# Side-chain chemistry at a minibinder interface with an ABC transporter ATPase

The site considered here, on an ABC transporter ATPase from Flavobacteriales, mixes exposed hydrophobic side chains with charged residues and open stretches of backbone. A binder must cover the nonpolar surface while compensating the polar groups for the water it displaces. The starting design is a 65-residue minibinder that meets this surface with two helices. All structures and binding effects described here are computational predictions, not experimental observations.

The target sequence, which may be a single domain of the protein: MQQSYNLFESLGNTSKVWLYLAERRLSDEEVRFTLENLSGFNATWSAHGKKLNSNATVLFNHIIVLAVDETLEVASGCSIDSSVHAIKKIGSALNVDFFNRMNVLVWNETDFMLVPFSQIRKNKGINYLNPLVSTLGEIRENWIIQS

The starting binder: NKIIKKIIKIIYEILKNIIKEEFQIYQKKAKESGDNDEAEDIAFYLLFLYQNIERLYYSLMKKLQ

This is the structural model for those sequences.
């Protein structure tokens, strides 16, 4: 949780975010590969011919986070489409699906664990990351919710 | 074409925001009530709905290229 508190420190709380949760834990080498590809993509990520004020990373060996501070340039439909293609390319290279929304990350007091949401529906007191956050402010302040 | 894509994007963003807000409401309701199985089931179906709307959006945008 401390790592998400300062996430993308230069971007404002209203920045839009997109989350892509891997269907398995990524190794440290897979995280480095993912970070390299995200860095390459982010360097030229643009809308209407102008560079977006954006950033991207991998958290907890599980989740890709993309963010755009839209105070200057707003992400277009084409910009969002290109980011989805970039994530699909990474997933194909690693043989990992990043587009299954039916898993969540559960906090077990030492690490985040990947769990199908169906397994936590009937169990109370489980802390997990909200899979539907859409702003950086939510990640910084309200990302963990309890079943 | 361009106008149709713009309308679809606007609708998509509205639907995502509605689903997100409803998901938060029902997760809070489930947390505050120790045995509110219905609120938990609704939260699950909202997450499933979110996934399906996202998949539909990308399918539509691909066809309109």
């Amino acid at each position: 949780m401390q790592q998400s508190y300062n996430l993308f420190e230069s971007l404002g709380n209203t920045s839009k975010v997109w989350l892509y949760l891997a269907e398995r834990r990524l190794s440290d080498e897979e995280v480095r590969f993912t970070l390299e590809n995200l860095s390459g993509f982010n360097a030229t990520w643009s809308a209407h011919g102008k560079k977006l004020n954006s950033n991207a990373t991998v958290l907890f060996n599980h989740i890709i986070v993309l963010a755009v501070d839209e105070t200057l340039e707003v992400a277009s439909g084409c910009s969002i489409d290109s980011s989805v293609h970039a994530i699909k390319k990474i997933g194909s290279a690693l043989n990992v699906d990043f587009f299954n929304r039916m898993n969540v990350l559960v906090w077990n007091e030492t690490d985040f664990m990947l769990v199908p949401f169906s397994q936590i529906r009937k169990n109370k007191g489980i802390n997990y990351l909200n899979p539907l956050v859409s702003t950086l402010g939510e990640i910084r302040e309200n990302w963990i919710i309890q079943s | 074409n361009k106008i149709i894509k713009k309308i679809i994007k606007i609708i998509y963003e509205i639907l995502k925001n509605i689903i997100k807000e409803e998901f938060q409401i029902y997760q809070k309701k489930a947390k505050e009530s120790g045995d509110n199985d219905e609120a938990e089931d609704i939260a699950f179906y909202l997450l499933f709905l979110y996934q399906n709307i996202e998949r539909l959006y990308y399918s539509l945008m691909k066809k309109l290229q």

Binder helix 1 runs from target G77, past L132, to I145 and Q146. Helix 2 returns across target R121, F117, M102 and R101 toward V84. Each candidate is made from the best design so far and compared with it.

## The polar borders of the interface

The first candidate combines Q24→L, Q27→W and K31→S in helix 1, and the modelled interface deteriorates. Originally, binder Q27 donates or accepts a hydrogen bond at target Y128 and rests on I145, binder K31 lies against target Q146, and binder Q24 grazes target N130 and E138. The variant cannot be placed reliably. A bulky indole may fit poorly where the amide sits, but no substitution is isolated.

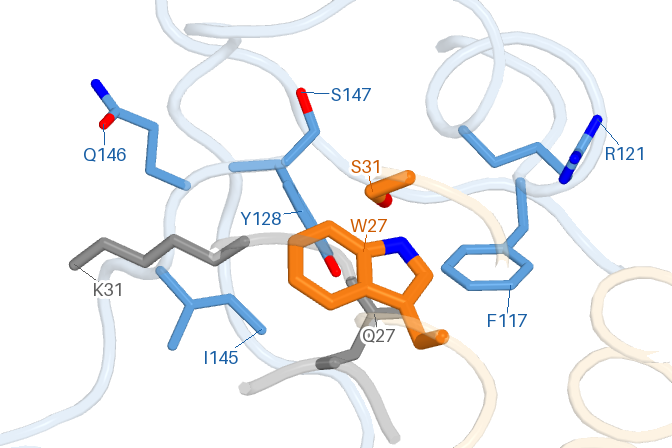
Binder Q27→W and K31→S near target Y128, I145 and Q146, with old side chains in gray, new ones in orange and target residues in blue. Only one of the repeated predictions is pictured each time, with dashes for its possible hydrogen bonds; some don't hold up in repeat predictions, and the text doesn't count them.

In helix 2, E40→D, Q51→L and Y57→T are together predicted to be harmful. Binder E40 forms a salt bridge with target K124, and binder Q51 hydrogen-bonds to the backbone of target R101; binder Y57 has no consistent partner. Leucine cannot make that side-chain hydrogen bond and aspartate has less reach, though without a dependable pose these remain possible explanations.

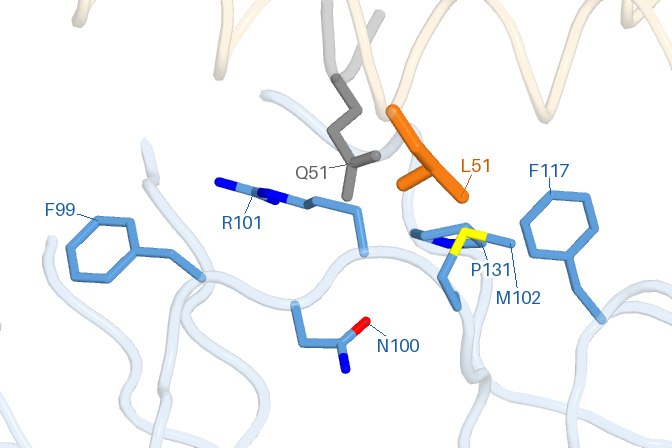
Binder Q51→L beside target R101, M102 and P131.

Pairing Q24→H with Y57→F has a negative predicted effect. Neither original binder residue engages the target appreciably, and the variant's placement is uncertain, so the contacts do not explain the loss.

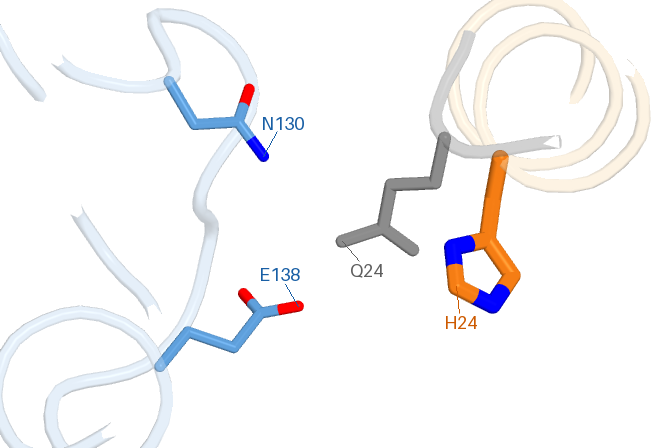
Binder Q24→H near target N130 and E138.

The combination of Q27→H and R55→K is predicted to be deleterious. Binder R55, in helix 2, only brushes target F99, so suspicion falls on the bond from binder Q27 to target Y128, which a rigid imidazole may not reproduce. No reliable pose is available to check this, and the starting design is retained.

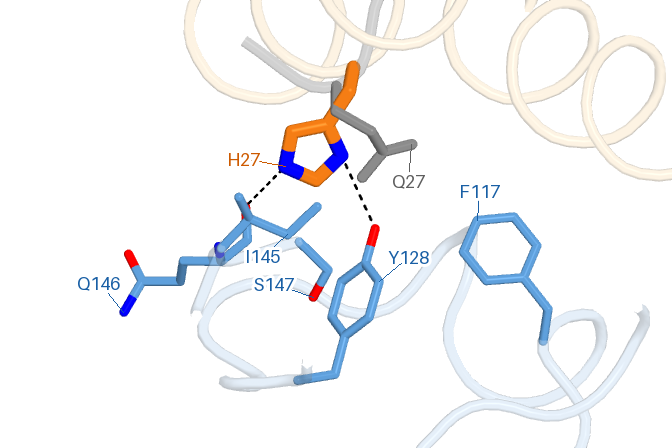
Binder Q27→H among target Y128, I145 and Q146.

## The surfaces around target L132, G77 and R121

On its own, Y50→H in helix 2 is predicted to be neutral. The binder's tyrosine lies against target R101 and L132, whereas histidine keeps only L132. The binder shifts, gaining contacts such as its F48 with target F117 and losing others such as its F23 with target P131. These changes may offset one another, and the substitution is not adopted.

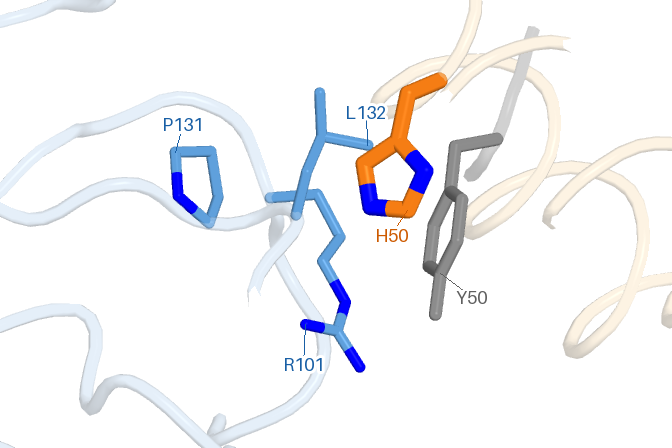
Binder Y50→H with target R101, P131 and L132.

With K9→Y in helix 1, the modelled interface improves greatly. Lysine hydrogen-bonds to the backbone of target A75 and touches G77; tyrosine instead lies across target S76, G77 and I80. Glycine leaves the backbone accessible to a flat ring, and isoleucine adds a nonpolar neighbour, so broader packing probably outweighs the lost hydrogen bond. This candidate becomes the best design so far.

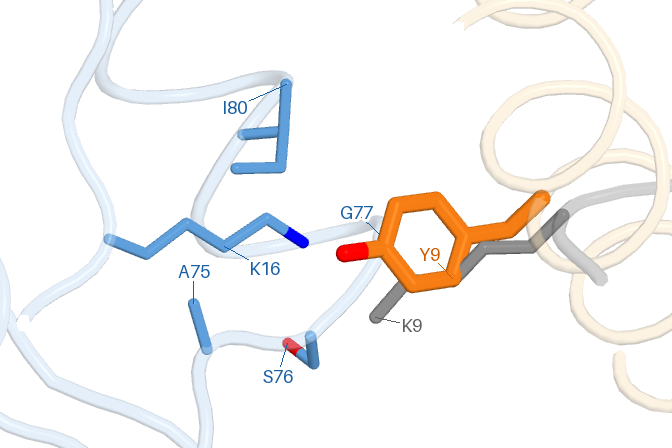
Binder K9→Y beside target A75, S76, G77 and I80.

Adding K31→S and F44→E is predicted to be beneficial. Where binder K31 leans on target Q146 and S147, serine hydrogen-bonds to their backbone. In helix 2, glutamate gives up the phenylalanine's contact with target M102, still rests on F117 and S118, and forms a salt bridge with R121. Binder Q27 also regains its bond to target Y128, and binder A43 meets target F117. Either substitution could account for the gain, and both are carried forward.

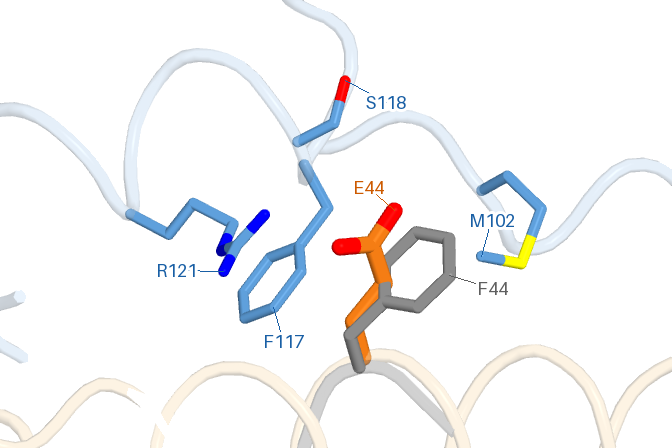
Binder F44→E with target M102, F117, S118 and R121.

## The central patch and its flanks

The predicted effect of K20→M, Y50→F and Y57→F is strongly negative. Binder K20, midway along helix 1, covers target L132, hydrogen-bonds to S134 and pairs with E138. Methionine could supply the packing but neither polar interaction. That is a plausible cause, although both tyrosines also lose their hydroxyls and the variant has no trustworthy pose.

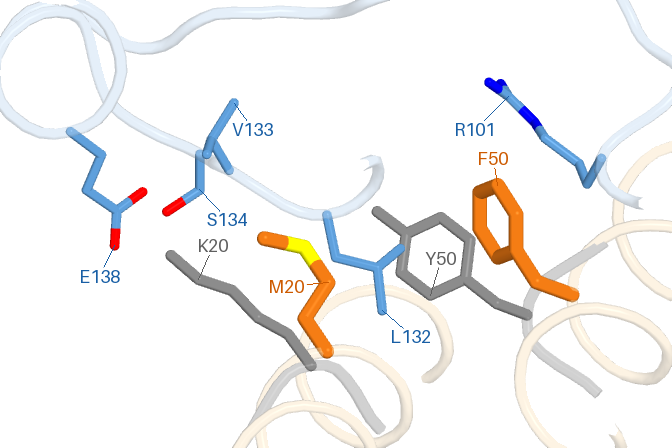
Binder K20→M and Y50→F near target R101, L132, S134 and E138.

Near the end of helix 2, Y58→M is predicted to be harmless. Methionine preserves the tyrosine's contacts with target V84 and F99 and also reaches K88. Elsewhere, binder Y57 gains a hydrogen bond to target D81, while binder L47 parts from target P131. The position seems to accept nonpolar bulk with or without a ring, and tyrosine stays.

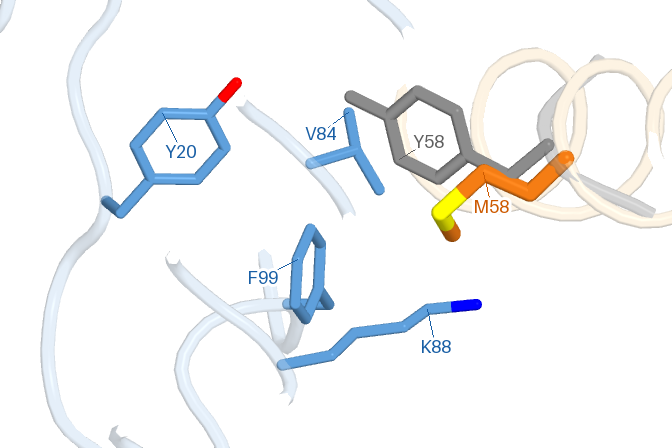
Binder Y58→M beside target V84, K88 and F99.

When Y9→L and F23→L are made together, the modelled interface deteriorates sharply. Both remove rings from helix 1: binder Y9 covers target S76, G77 and I80, and binder F23 sits on the hydrophobic cluster of target F117, P131 and L132. Smaller, branched leucines may cover these surfaces less well, but the new arrangement is uncertain and the two effects cannot be separated.

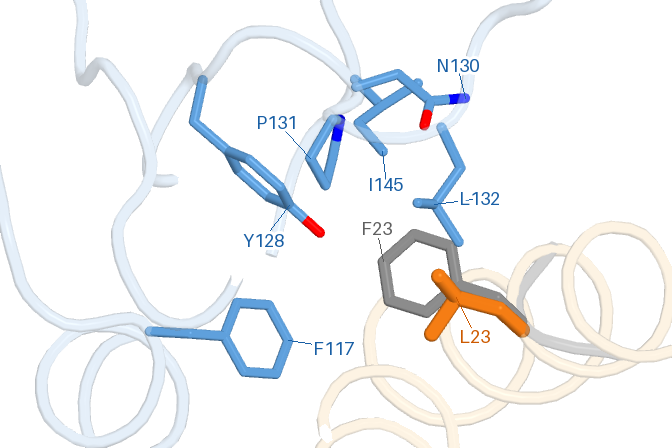
Binder F23→L near target F117, P131 and L132, with the variant superimposed on the earlier design's pose.

The single substitution E54→D in helix 2 is predicted to be highly deleterious. Glutamate forms a salt bridge with target R101, whereas aspartate here hydrogen-bonds to target Y20. Distant contacts change too: binder Y9, F23 and Q27 lose their respective interactions with target I80, P131 and Y128. In this sequence context, shortening the acid by one methylene appears to reseat the binder, at a cost that new contacts do not repay.

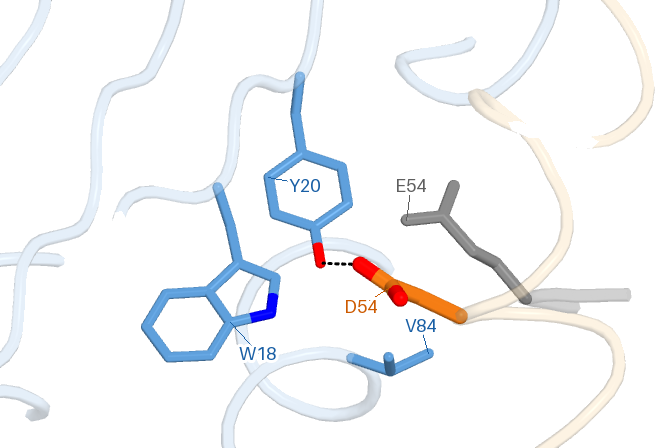
Binder E54→D with target W18, Y20 and V84, the old binder superimposed on the new pose.

Reversing a charge with K20→E has a negative predicted effect. Glutamate still touches target L132 but loses the hydrogen bond to S134 and the salt bridge to E138, which it may now repel. Because this substitution stands alone, it suggests that the lysine's amino group contributes beyond the packing of its carbon chain.

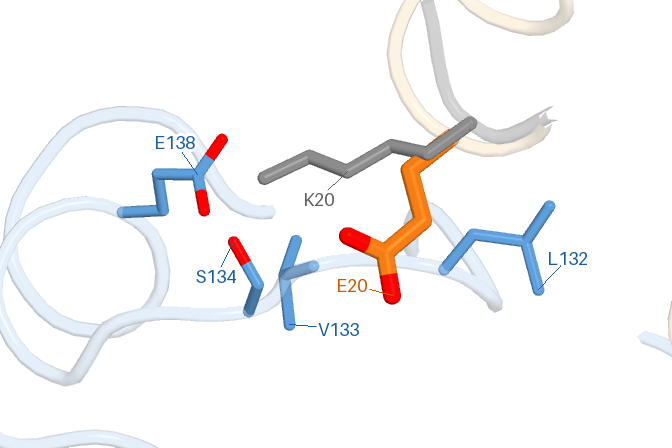
Binder K20→E beside target L132, S134 and E138.

## The rim at target Y128 and R121

Q27→E, E44→D and E54→R are jointly predicted to be very harmful. The first puts a charge on binder position 27, whose amide bonds to target Y128 and the Q146 backbone. The second shortens the acid paired with target R121, and the third sets a positive charge opposite target R101. Repulsion there is a reasonable suspect, but the model gives no settled complex in which to examine it.

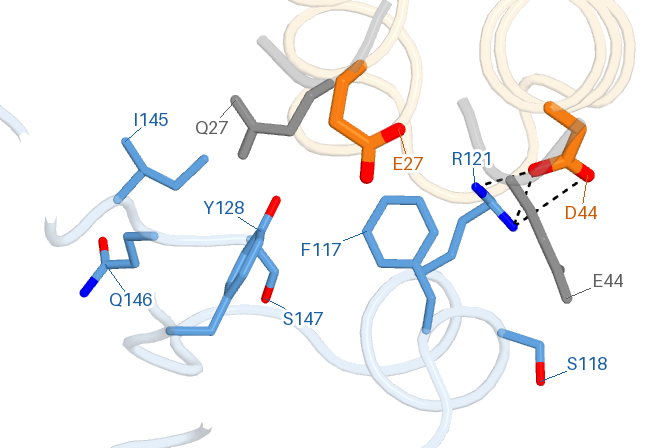
Binder Q27→E and E44→D among target F117, R121, Y128 and Q146.

With Q27→M, A30→Q and E44→M, the modelled interface deteriorates. Binder M27 touches target F117 and Y128 without the glutamine's hydrogen bonds, and binder M44 keeps the packing but not the salt bridge at target R121. The backbone bond from binder A30 to target K124 gives way to glancing contacts, and binder S31 loses its bonds to the target backbone. Nonpolar contact seems a poor replacement for this polar network.

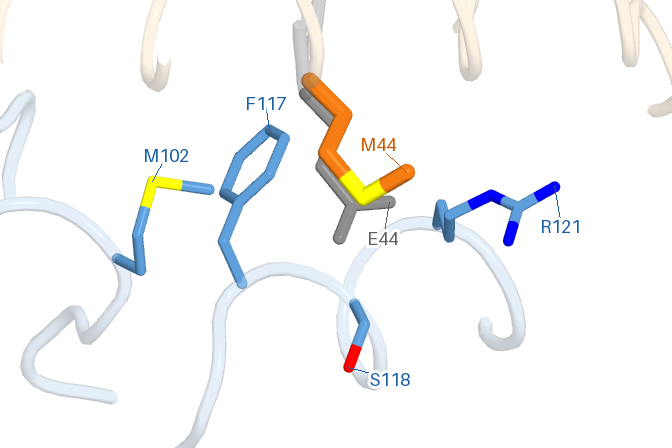
Binder E44→M with target F117, S118 and R121.

## From target G77 across R101 to F117

A candidate carrying Y9→H, Q27→D and Y50→F has a strongly negative predicted effect. Histidine only skims target A75, G77 and I80. Aspartate keeps the bond to target Y128 but loses I145 and the Q146 backbone, while phenylalanine retains the contacts with target R101 and L132. Reduced coverage at binder positions 9 and 27 is therefore the likelier cause, though neither substitution is tested alone.

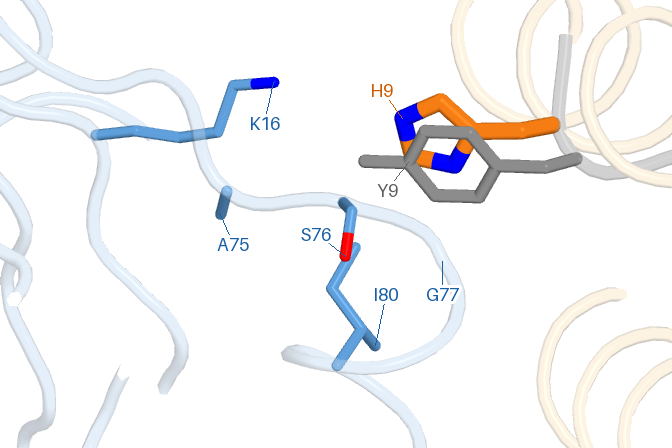
Binder Y9→H near target A75, S76, G77 and I80.

With K6→D, Y50→M and E54→D, the modelled interface improves. Binder K6, early in helix 1, has no regular partner, but aspartate there hydrogen-bonds to the backbone of target G77. Binder M50 maintains the packing on target R101 and L132, and binder D54 this time keeps the salt bridge to R101.

Binder K5 also pairs with target D81, and binder Y57 meets target I80. Against this, binder E13 loses its bridge to target K16, and the binder's own K16 comes close to the like-charged target R101. Since E54→D alone is predicted to be very harmful, its companions apparently change how it is accommodated. All three substitutions are carried forward, with credit belonging to the set.

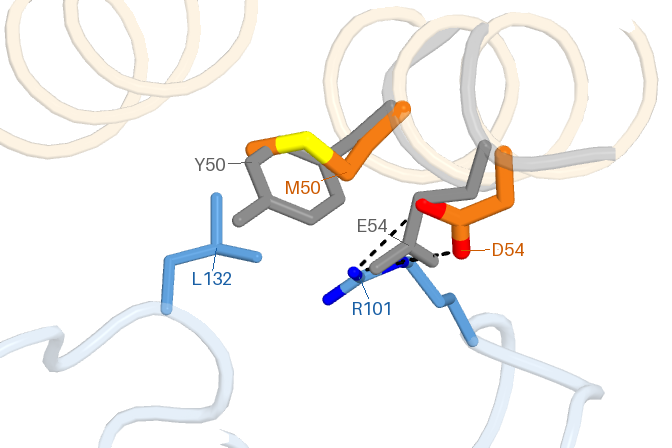
Binder Y50→M and E54→D beside target R101 and L132.

In the middle of helix 2, L47→I is predicted to be neutral. Both isomers touch target M102 and F117, but isoleucine exchanges L132 for R101, and binder F23 and A43 lose contact with target F117. The patch appears to tolerate this change in branching without benefiting from it, so leucine is kept.

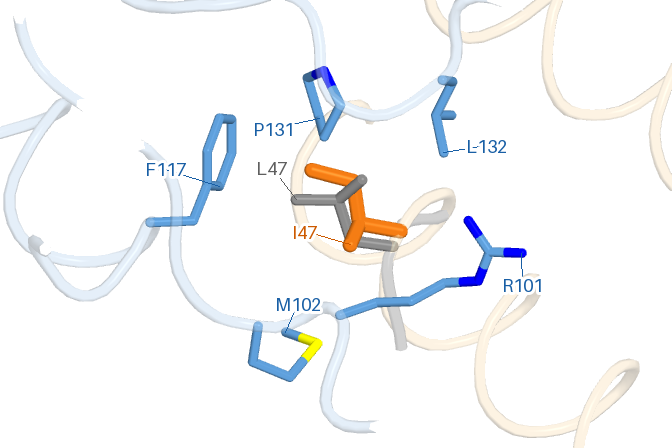
Binder L47→I among target R101, M102, F117 and L132.

## The interface as a whole

The best design overall carries K6→D, K9→Y, K31→S, F44→E, Y50→M and E54→D. Its interface is modelled with confidence and is predicted to be far better than that of the starting design.

Its sequence: NKIIKDIIYIIYEILKNIIKEEFQIYQKKASESGDNDEAEDIAEYLLFLMQNIDRLYYSLMKKLQ

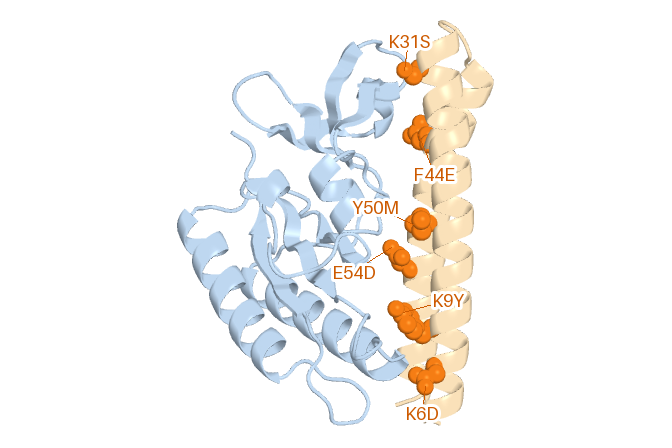
The whole final complex, with the target in pale blue, the binder in pale orange and side chains that differ from the start as orange spheres.

The predictions favor a hydrophobic centre bordered by well-matched polar groups. The clearest single preference is for tyrosine at binder position 9, spread over target S76, G77 and I80. Binder F23 and an aliphatic residue at position 47 cover the patch around target F117 and L132. Binder positions 50 and 58 are more permissive, each accommodating tyrosine or methionine.

Around this centre, the favored binder has lysine at position 20 for target S134 and E138, and glutamine at positions 27 and 51 for target Y128 and the R101 backbone, respectively. Acids at binder positions 44 and 54 meet target R121 and R101, while binder D6 and S31 bond to exposed target backbone. Apart from positions 20 and 54, these polar preferences rest on combined substitutions and are less certain.

The predictions disfavor an acid at binder position 20 and, more tentatively, smaller replacements for Y9 and F23, a positive charge facing target R101, or nonpolar residues in the polar rim. Shortening the acid at binder position 54 is best avoided unless the surrounding sequence preserves its modelled salt bridge to target R101.